# Design review: a minibinder for an *Anneissia japonica* phospholipase A2

The target was acidic phospholipase A2 CM-II-like isoform X1 from *Anneissia japonica*, possibly one domain of the full protein.

Target sequence: MQIIVSTLFLLLIHHGTSIYVGDWETGSPRRRSTRALDQFKSMVRCTTPHRHVLEAYNGYGCWCGFGGGGNPVDETDRCCMNHDQCYSEAIKKHVCSNTDVYIARYEFATTECRSDAASITCIEGSTNHPSHRKCALEICECDSQAALCFKTSSYDSKFLDHDRSACKAE

Starting binder, 74 residues: NDDDDDSDLTPLEQIEERIALAEYLKEILPKLIPQLRKDPDIDEEQAKEEIKVAEKVIKELEEELKELEKEKAQ

Modelled complex:
Amino acid sequence: MQIIVSTLFLLLIHHGTSIYVGDWETGSPRRRSTRALDQFKSMVRCTTPHRHVLEAYNGYGCWCGFGGGGNPVDETDRCCMNHDQCYSEAIKKHVCSNTDVYIARYEFATTECRSDAASITCIEGSTNHPSHRKCALEICECDSQAALCFKTSSYDSKFLDHDRSACKAE
Amino acid sequence: NDDDDDSDLTPLEQIEERIALAEYLKEILPKLIPQLRKDPDIDEEQAKEEIKVAEKVIKELEEELKELEKEKAQ
């Protein structure tokens, strides 16, 4: 069984399971590092029909994108509010620094992307920042929860580029 | 290599999305810096270190954007 683990591992990657890691060392390594935001985008593409994830969510409602406040306008916006709170809790607990939530790299696997059965599994493993492994896992779980929340939530394009002056009523 | 998450995008669309992500981070990270300076619950040395990291990443994003724009023009 373990004799062929590396071969089976590679086959699983190519048959509907995607494993995302940071910079790789084989063949043609890229000089640019992969960041949590890039990985979160990959999760959301897996769980939603949107081709252009950043365009679909940045500036949606009161909470999607940078910052936020007030009552969420719908289910998708509540996903974003909960995601922001998830990051804030990791920082409050001193598991992550304030910059880590944007730049820490993590490992995850996806299955059945772009279907109702799409799923995400965070992998506790190495990062290019070993001292940040606990933070990386927490950020991965925050991102996974948001991506899965988007999957089951209504989306209404009227809330894209929402006027946030109405969000601070409470 | 691993663009599975963008597999239904053309090569040009993939480059454009990477540009958009880099521009988004380049917009956000500078906004974090004044928050780190004024937060009374953050140790001054920790804030200084986090600001250094944010400034380094902003510079890397500037270089990344130059490379991506060059790649897009090809």

The binder met the target with an acidic N-terminal loop and two helices. The loop and the start of helix 1 faced the target's basic K41, R45 and R51. Further along, helix 1 covered a largely hydrophobic surface formed by the target's L37, L54, F66 and Y102. Helix 2 ran past the target's polar S97–T99 loop and I103 to reach R35.

All structures and binding effects here were computed, and none has been tested experimentally. Each candidate carried one or two swaps in the binder and was compared with the reference, the best design up to that point.

## 1. A20L and I28Y

Both swaps enlarged side chains in helix 1, where A20 grazed the target's L54 and I28 rested against its F66 and Y102. The variant was predicted to bind less strongly than the reference.

The binder shifted, and L20 only brushed the target's L54 and E55. Y28 kept the target's F66 and hydrogen-bonded to its backbone at S6 and T7, but lost Y102. Tyrosine may have fitted poorly between the aromatic rings, though neither swap was tested alone. The starting design remained the reference.

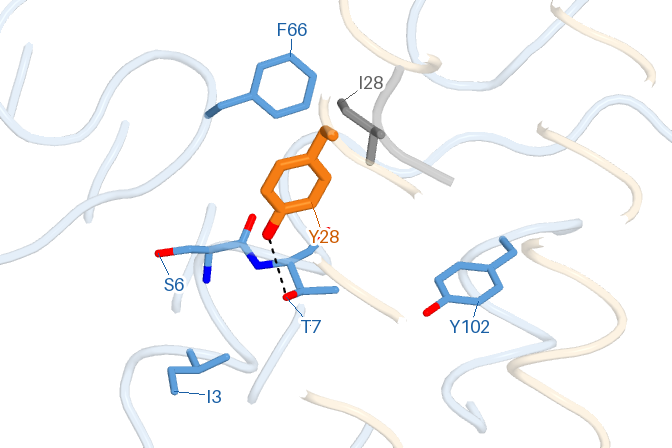
I28Y with the target's S6, T7, F66 and Y102, showing the old side chain in gray, the new one in orange and target residues in blue. Dashes in these pictures mark polar contacts in a single prediction; the text counts only contacts that most of the models share.

## 2. I42M and E64D

The binder's I42, in a loop, lightly touched the target's N98, while E64 in helix 2 formed a salt bridge with the target's R35. Relative to the reference, predicted binding deteriorated.

M42 remained marginal. In a shifted pose, D64 paired with the target's R31 instead and hydrogen-bonded to its S33, which the binder's L61 now also contacted. Aspartate keeps the charge but has less reach, so these contacts may have been a poor exchange for R35. Neither swap was kept.

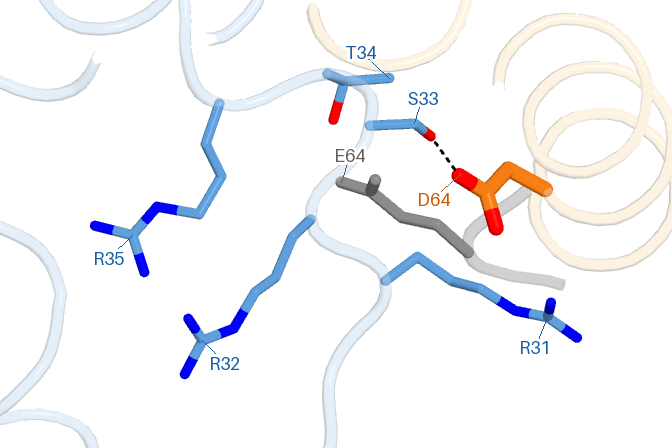
E64D with the target's R31, S33 and R35.

## 3. E64Q

This swap neutralized the helix 2 glutamate that paired with the target's R35. With it introduced, binding was expected to weaken.

No reliable placement of the binder emerged. Glutamine is about the size of glutamate but cannot form a salt bridge, which suggests that charge mattered beside this arginine-rich loop. E64 stayed.

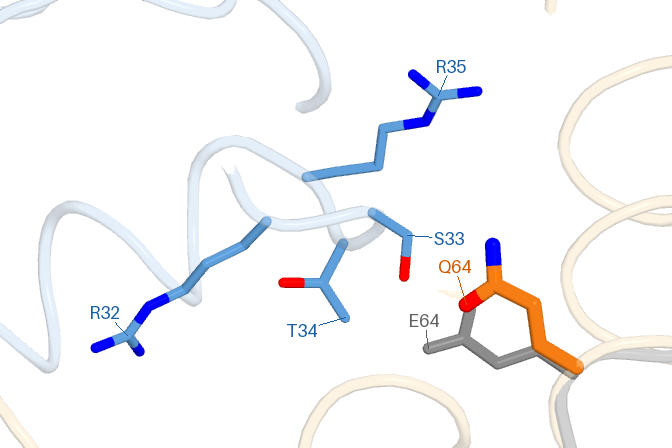
E64Q with the target's R32 through R35.

## 4. E13T and L61A

E13, in helix 1, formed a salt bridge with the target's R51, and L61, in helix 2, skimmed its R35. In the model, this variant seemed to bind far less strongly than the reference.

Its position on the target was uncertain. Threonine removed the charge facing R51 and favors helices less, while alanine removed hydrophobic bulk. Either could have contributed, and both were dropped.

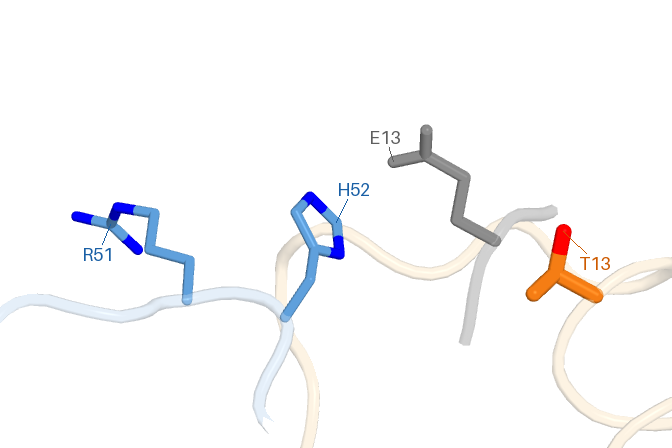
E13T with the target's R51 and H52.

## 5. K31R and E64M

The binder's K31 lay against the target's F66 from helix 1, and E64 supplied the charge opposite the target's R35. Predicted binding deteriorated sharply for this pair.

The complex had no trustworthy pose. Methionine, like glutamine, cannot pair ionically with arginine, which fits a need for an acid at 64. The effect of K31R could not be separated, and the reference stood.

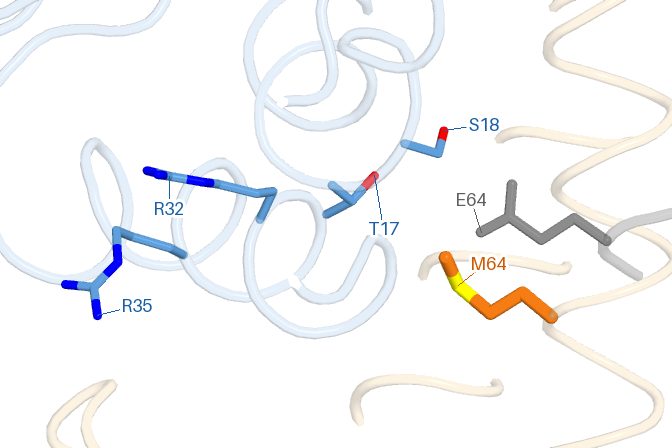
E64M with the target's R32 and R35.

## 6. R18L

R18, in helix 1, sat close to the target's R32, putting like charges together. With leucine in its place, binding was predicted to weaken greatly.

The binder no longer docked convincingly. The contacts did not explain this, since relieving repulsion would ordinarily help. The arginine may have supported the binder's own acid-rich helices, and it was retained.

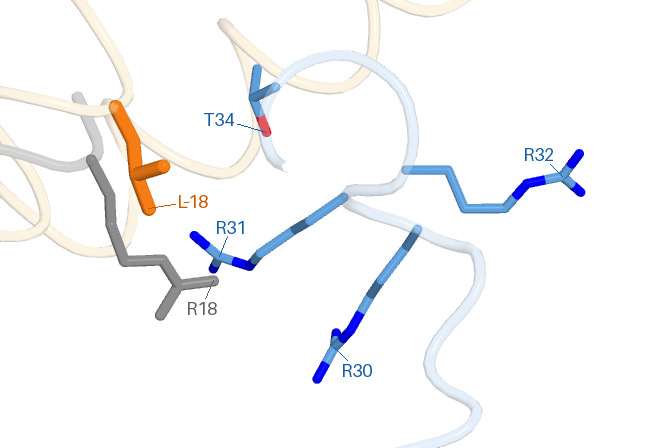
R18L with the target's R30, R31, R32 and T34.

## 7. E13K and E50K

These swaps reversed two charges. The binder's E13 paired with the target's R51, while E50, in helix 2, nestled against the target's S97 and N98 and hydrogen-bonded to the backbone of N98 and T99. The variant appeared, by prediction, to bind much less strongly than the reference.

No dependable pose was found. Lysine at 13 would face a like charge, and at 50 it could not accept hydrogen bonds from backbone amides. Either could account for the loss, and neither was carried forward.

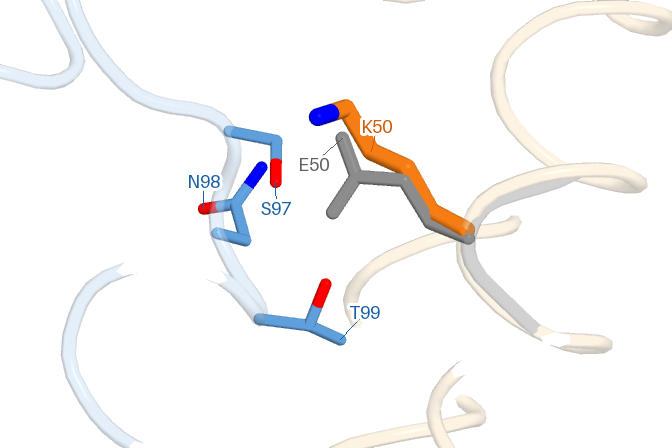
E50K, laid onto the earlier design's pose, with the target's S97, N98 and T99.

## 8. N1E and E60Y

Neither the binder's terminal N1 nor E60 in helix 2 had a persistent contact with the target. Relative to the reference, computed binding fell steeply.

The binding mode became uncertain, and the earlier contacts offered no direct explanation. One possibility is that E60 supplied useful negative charge near the target's arginine-rich loop. The pair was discarded.

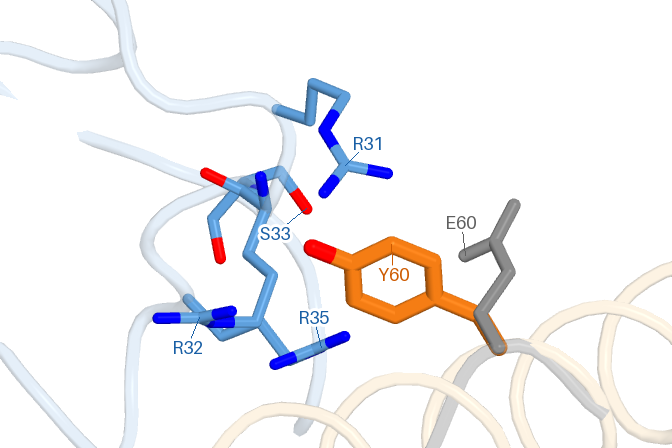
E60Y, laid onto the earlier design's pose, with the target's R31, R32, S33 and R35.

## 9. E64Q and E67I

Both swaps removed acids from helix 2, where E64 bridged to the target's R35 and E67 just reached its R31. With both introduced, binding was expected to weaken greatly.

Again the binder could not be placed with confidence. The predicted loss exceeded that of E64Q alone, suggesting that E67 also helped, perhaps through longer-range attraction to the arginines. Both glutamates stayed.

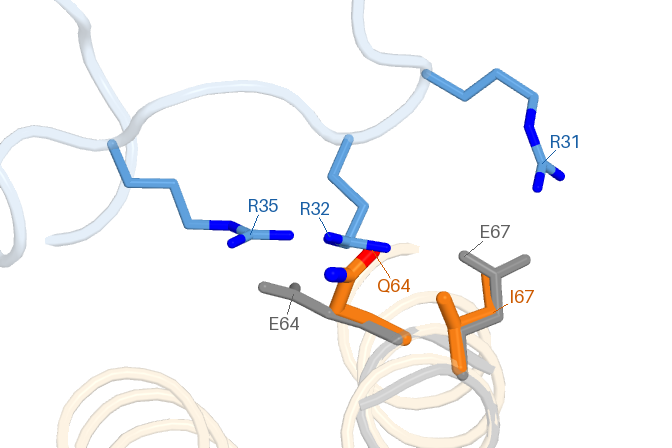
E64Q and E67I, laid onto the earlier design's pose, with the target's R31, R32 and R35.

## 10. E50L

This candidate changed only the helix 2 glutamate that hydrogen-bonded to the target's backbone at N98 and T99. It seemed to bind far less strongly than the reference in the model.

No well-defined complex resulted. Leucine, like lysine, has no side-chain acceptor for backbone amides, so the target's loop probably needed the carboxylate. E50 was kept.

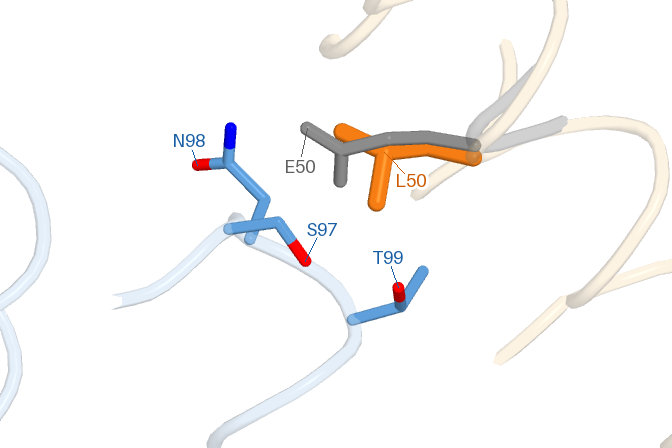
E50L, laid onto the earlier design's pose, with the target's S97, N98 and T99.

## 11. E71L

E71, near the end of helix 2, had no regular partner on the target. Relative to the reference, predicted binding was essentially unchanged.

The pose moved, but L71 found no lasting contact either. This position apparently lay outside the working interface, and the swap was not adopted.

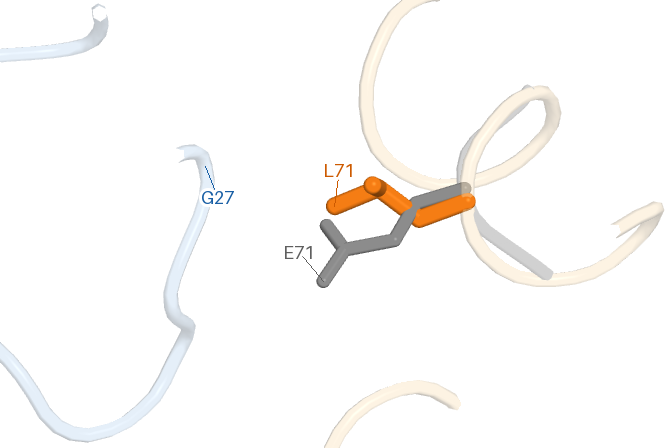
E71L with the target's G27, the old binder laid onto the new pose.

## 12. D6T

D6, in the binder's N-terminal loop, formed salt bridges with the target's K41 and R45. With threonine introduced, binding was predicted to improve greatly.

T6 only grazed the target's R45, but the pose shifted. The binder's D4 now formed a salt bridge with the target's K41, and lay against and hydrogen-bonded to its S42. Removing one acid from a crowded run of aspartates may have let a better-placed one take over. The D6T design became the reference.

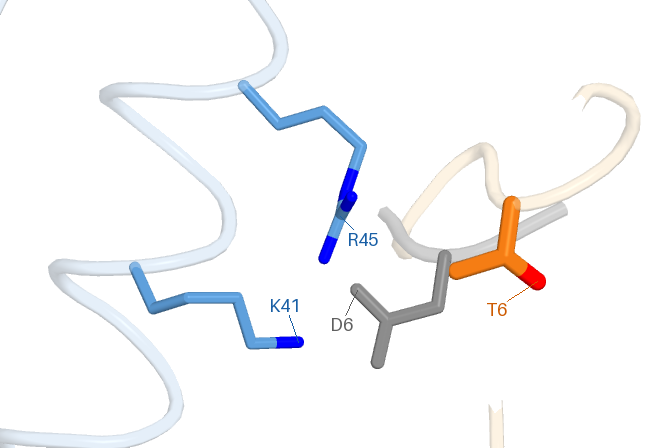
D6T with the target's K41 and R45.

## 13. A54L and L61I

In helix 2, the binder's A54 lightly touched the target's T99, and L61 skimmed its R35. This variant was modeled as binding far less strongly than the new reference.

The binder's L54 pressed against the target's T99, I61 brushed its S33, and the binder's L29 gained contact with the target's Y102. However, the pose shifted and D4 lost the target's K41 and S42. Extra bulk at 54 or branching at 61 may have displaced the binder, costing more than the added packing returned. Both swaps were dropped.

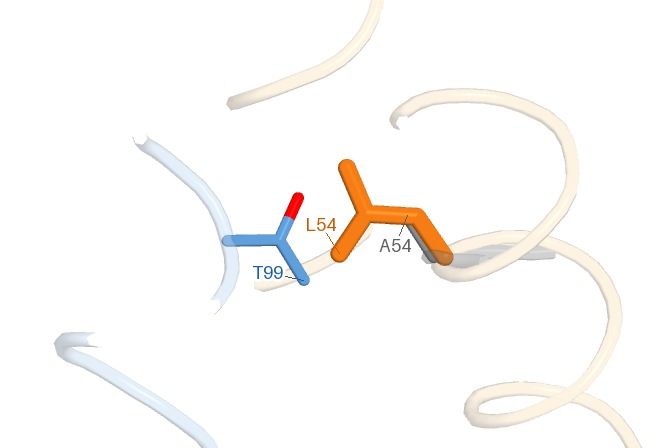
A54L with the target's T99, the old binder laid onto the new pose.

## 14. E17D and V53T

E17, in helix 1, lay along the target's K41 and formed salt bridges with K41 and R45. The binder's V53, in helix 2, rested on the target's G22. Relative to the reference, predicted binding deteriorated severely.

In a shifted pose, D17 kept the salt bridges and hydrogen-bonded to the target's H52, but no longer packed against K41. T53 left the target's G22 and barely reached its T99 and I103. The binder's D5 engaged the target's R45, while D4 lost K41 and S42. That disturbance of the loop may have been costly, and neither swap was kept.

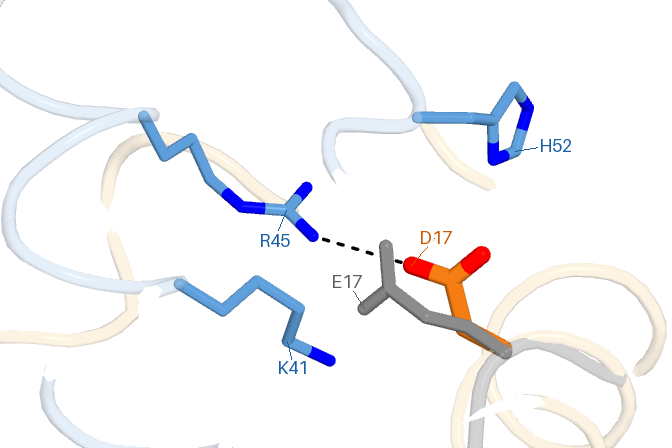
E17D with the target's K41, R45 and H52, the old binder laid onto the new pose.

## 15. E17D

Here the glutamate facing the target's K41 and R45 was shortened on its own. With this swap introduced, binding was expected to weaken.

The pose shifted, and D17 hydrogen-bonded to the target's H52 without its former salt bridges. The binder's D4 also lost its bridge to the target's K41, and E49 left the target's V21. Both D17 variants thus gave up packing on K41 and its pairing with D4, suggesting that glutamate's length helped organize this patch. The milder loss here implied that V53T had added to the damage. E17 stayed.

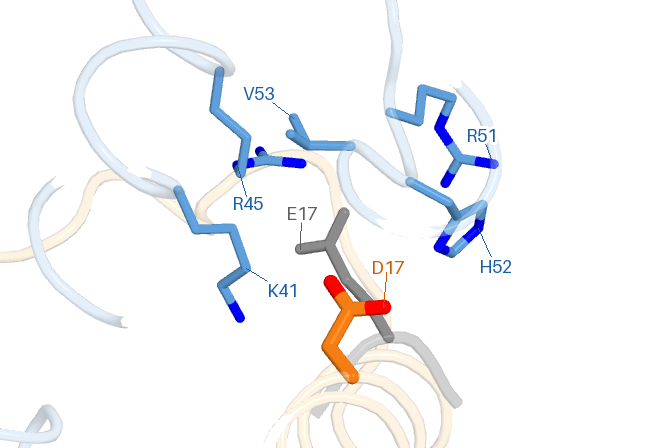
E17D with the target's K41, R45, R51 and H52.

## 16. Q46I

Q46, in helix 2, lay against the target's I19 and V21. The isoleucine variant seemed, in the prediction, to bind about as strongly as the reference.

I46 made only slight contact with those residues, so its greater hydrophobicity apparently went unused. Elsewhere, the binder's L21 replaced Y24 against the target's L54, and E60 gained a salt bridge with the target's R35. The changes may have balanced, and the reference stood.

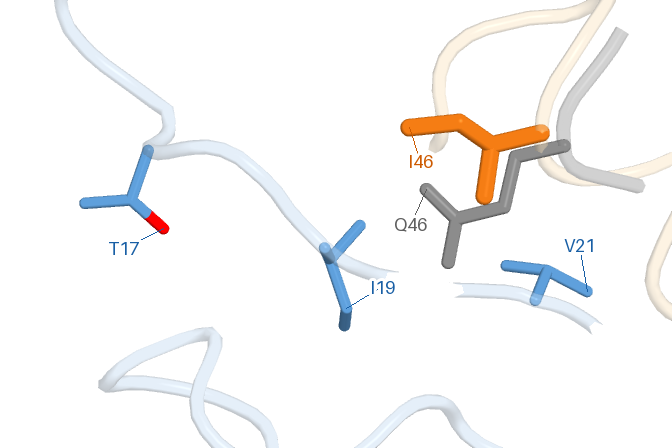
Q46I with the target's T17, I19 and V21.

## 17. Y24L and D39N

Y24, in helix 1, contacted the target's L37, L54 and N58 and hydrogen-bonded to its backbone at F66. The binder's D39, in a loop, had no consistent target contact. Relative to the reference, predicted binding improved.

L24 kept the target's L37 and N58, the binder's L21 took over the target's L54, and N39 remained unengaged. The binder's E50 gained hydrogen bonds to the target's S97 and T99, while D8 lost its salt bridge with the target's R51. The smaller leucine may have let the helices settle better, although neither swap was isolated. Both were carried forward.

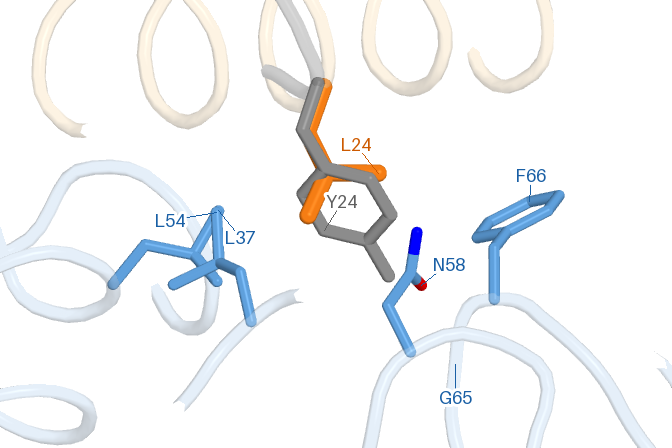
Y24L with the target's L37, L54, N58 and F66.

## The resulting design

The best design combined D6T, Y24L and D39N. It was predicted to bind far more strongly than the start, with a confidently modeled interface.

Final sequence: NDDDDTSDLTPLEQIEERIALAELLKEILPKLIPQLRKNPDIDEEQAKEEIKVAEKVIKELEEELKELEKEKAQ

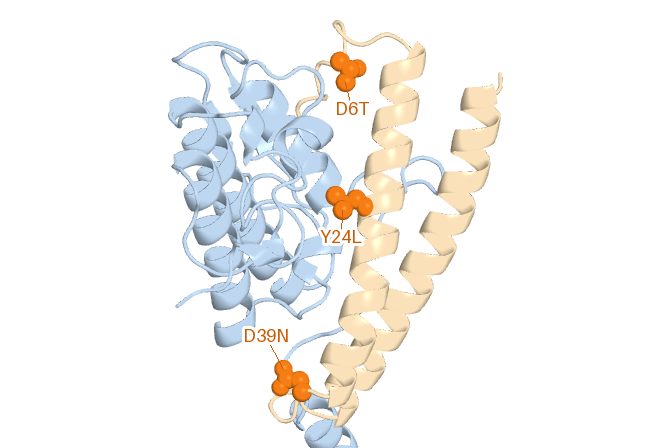
The final complex, with the target in pale blue, the binder in pale orange and side chains that differ from the start as orange spheres.

## What this target wants from a binder

The predictions favored well-placed acids around a hydrophobic center. At the target's K41, R45 and R51, they favored the binder's D4, E13 and E17, with threonine rather than aspartate at 6. On helix 2, they favored E50 against the target's S97–T99 loop and E64 opposite its R35, with E60 and E67 probably contributing.

The modeled center was aliphatic: the binder's L21, L24, L25, I28, L29 and L32 covered the target's L37, L54, F66, Y102 and I103. Several of these positions were never varied, so their support came from contacts alone.

The predictions argued against shortening the binder's E17, neutralizing E50 or E64, and replacing R18 with leucine despite its apparent repulsion. Larger side chains at binder positions 20, 28 and 54 also appeared in weaker candidates, though always alongside another swap. Added hydrophobicity at 46 or 71 brought no predicted gain.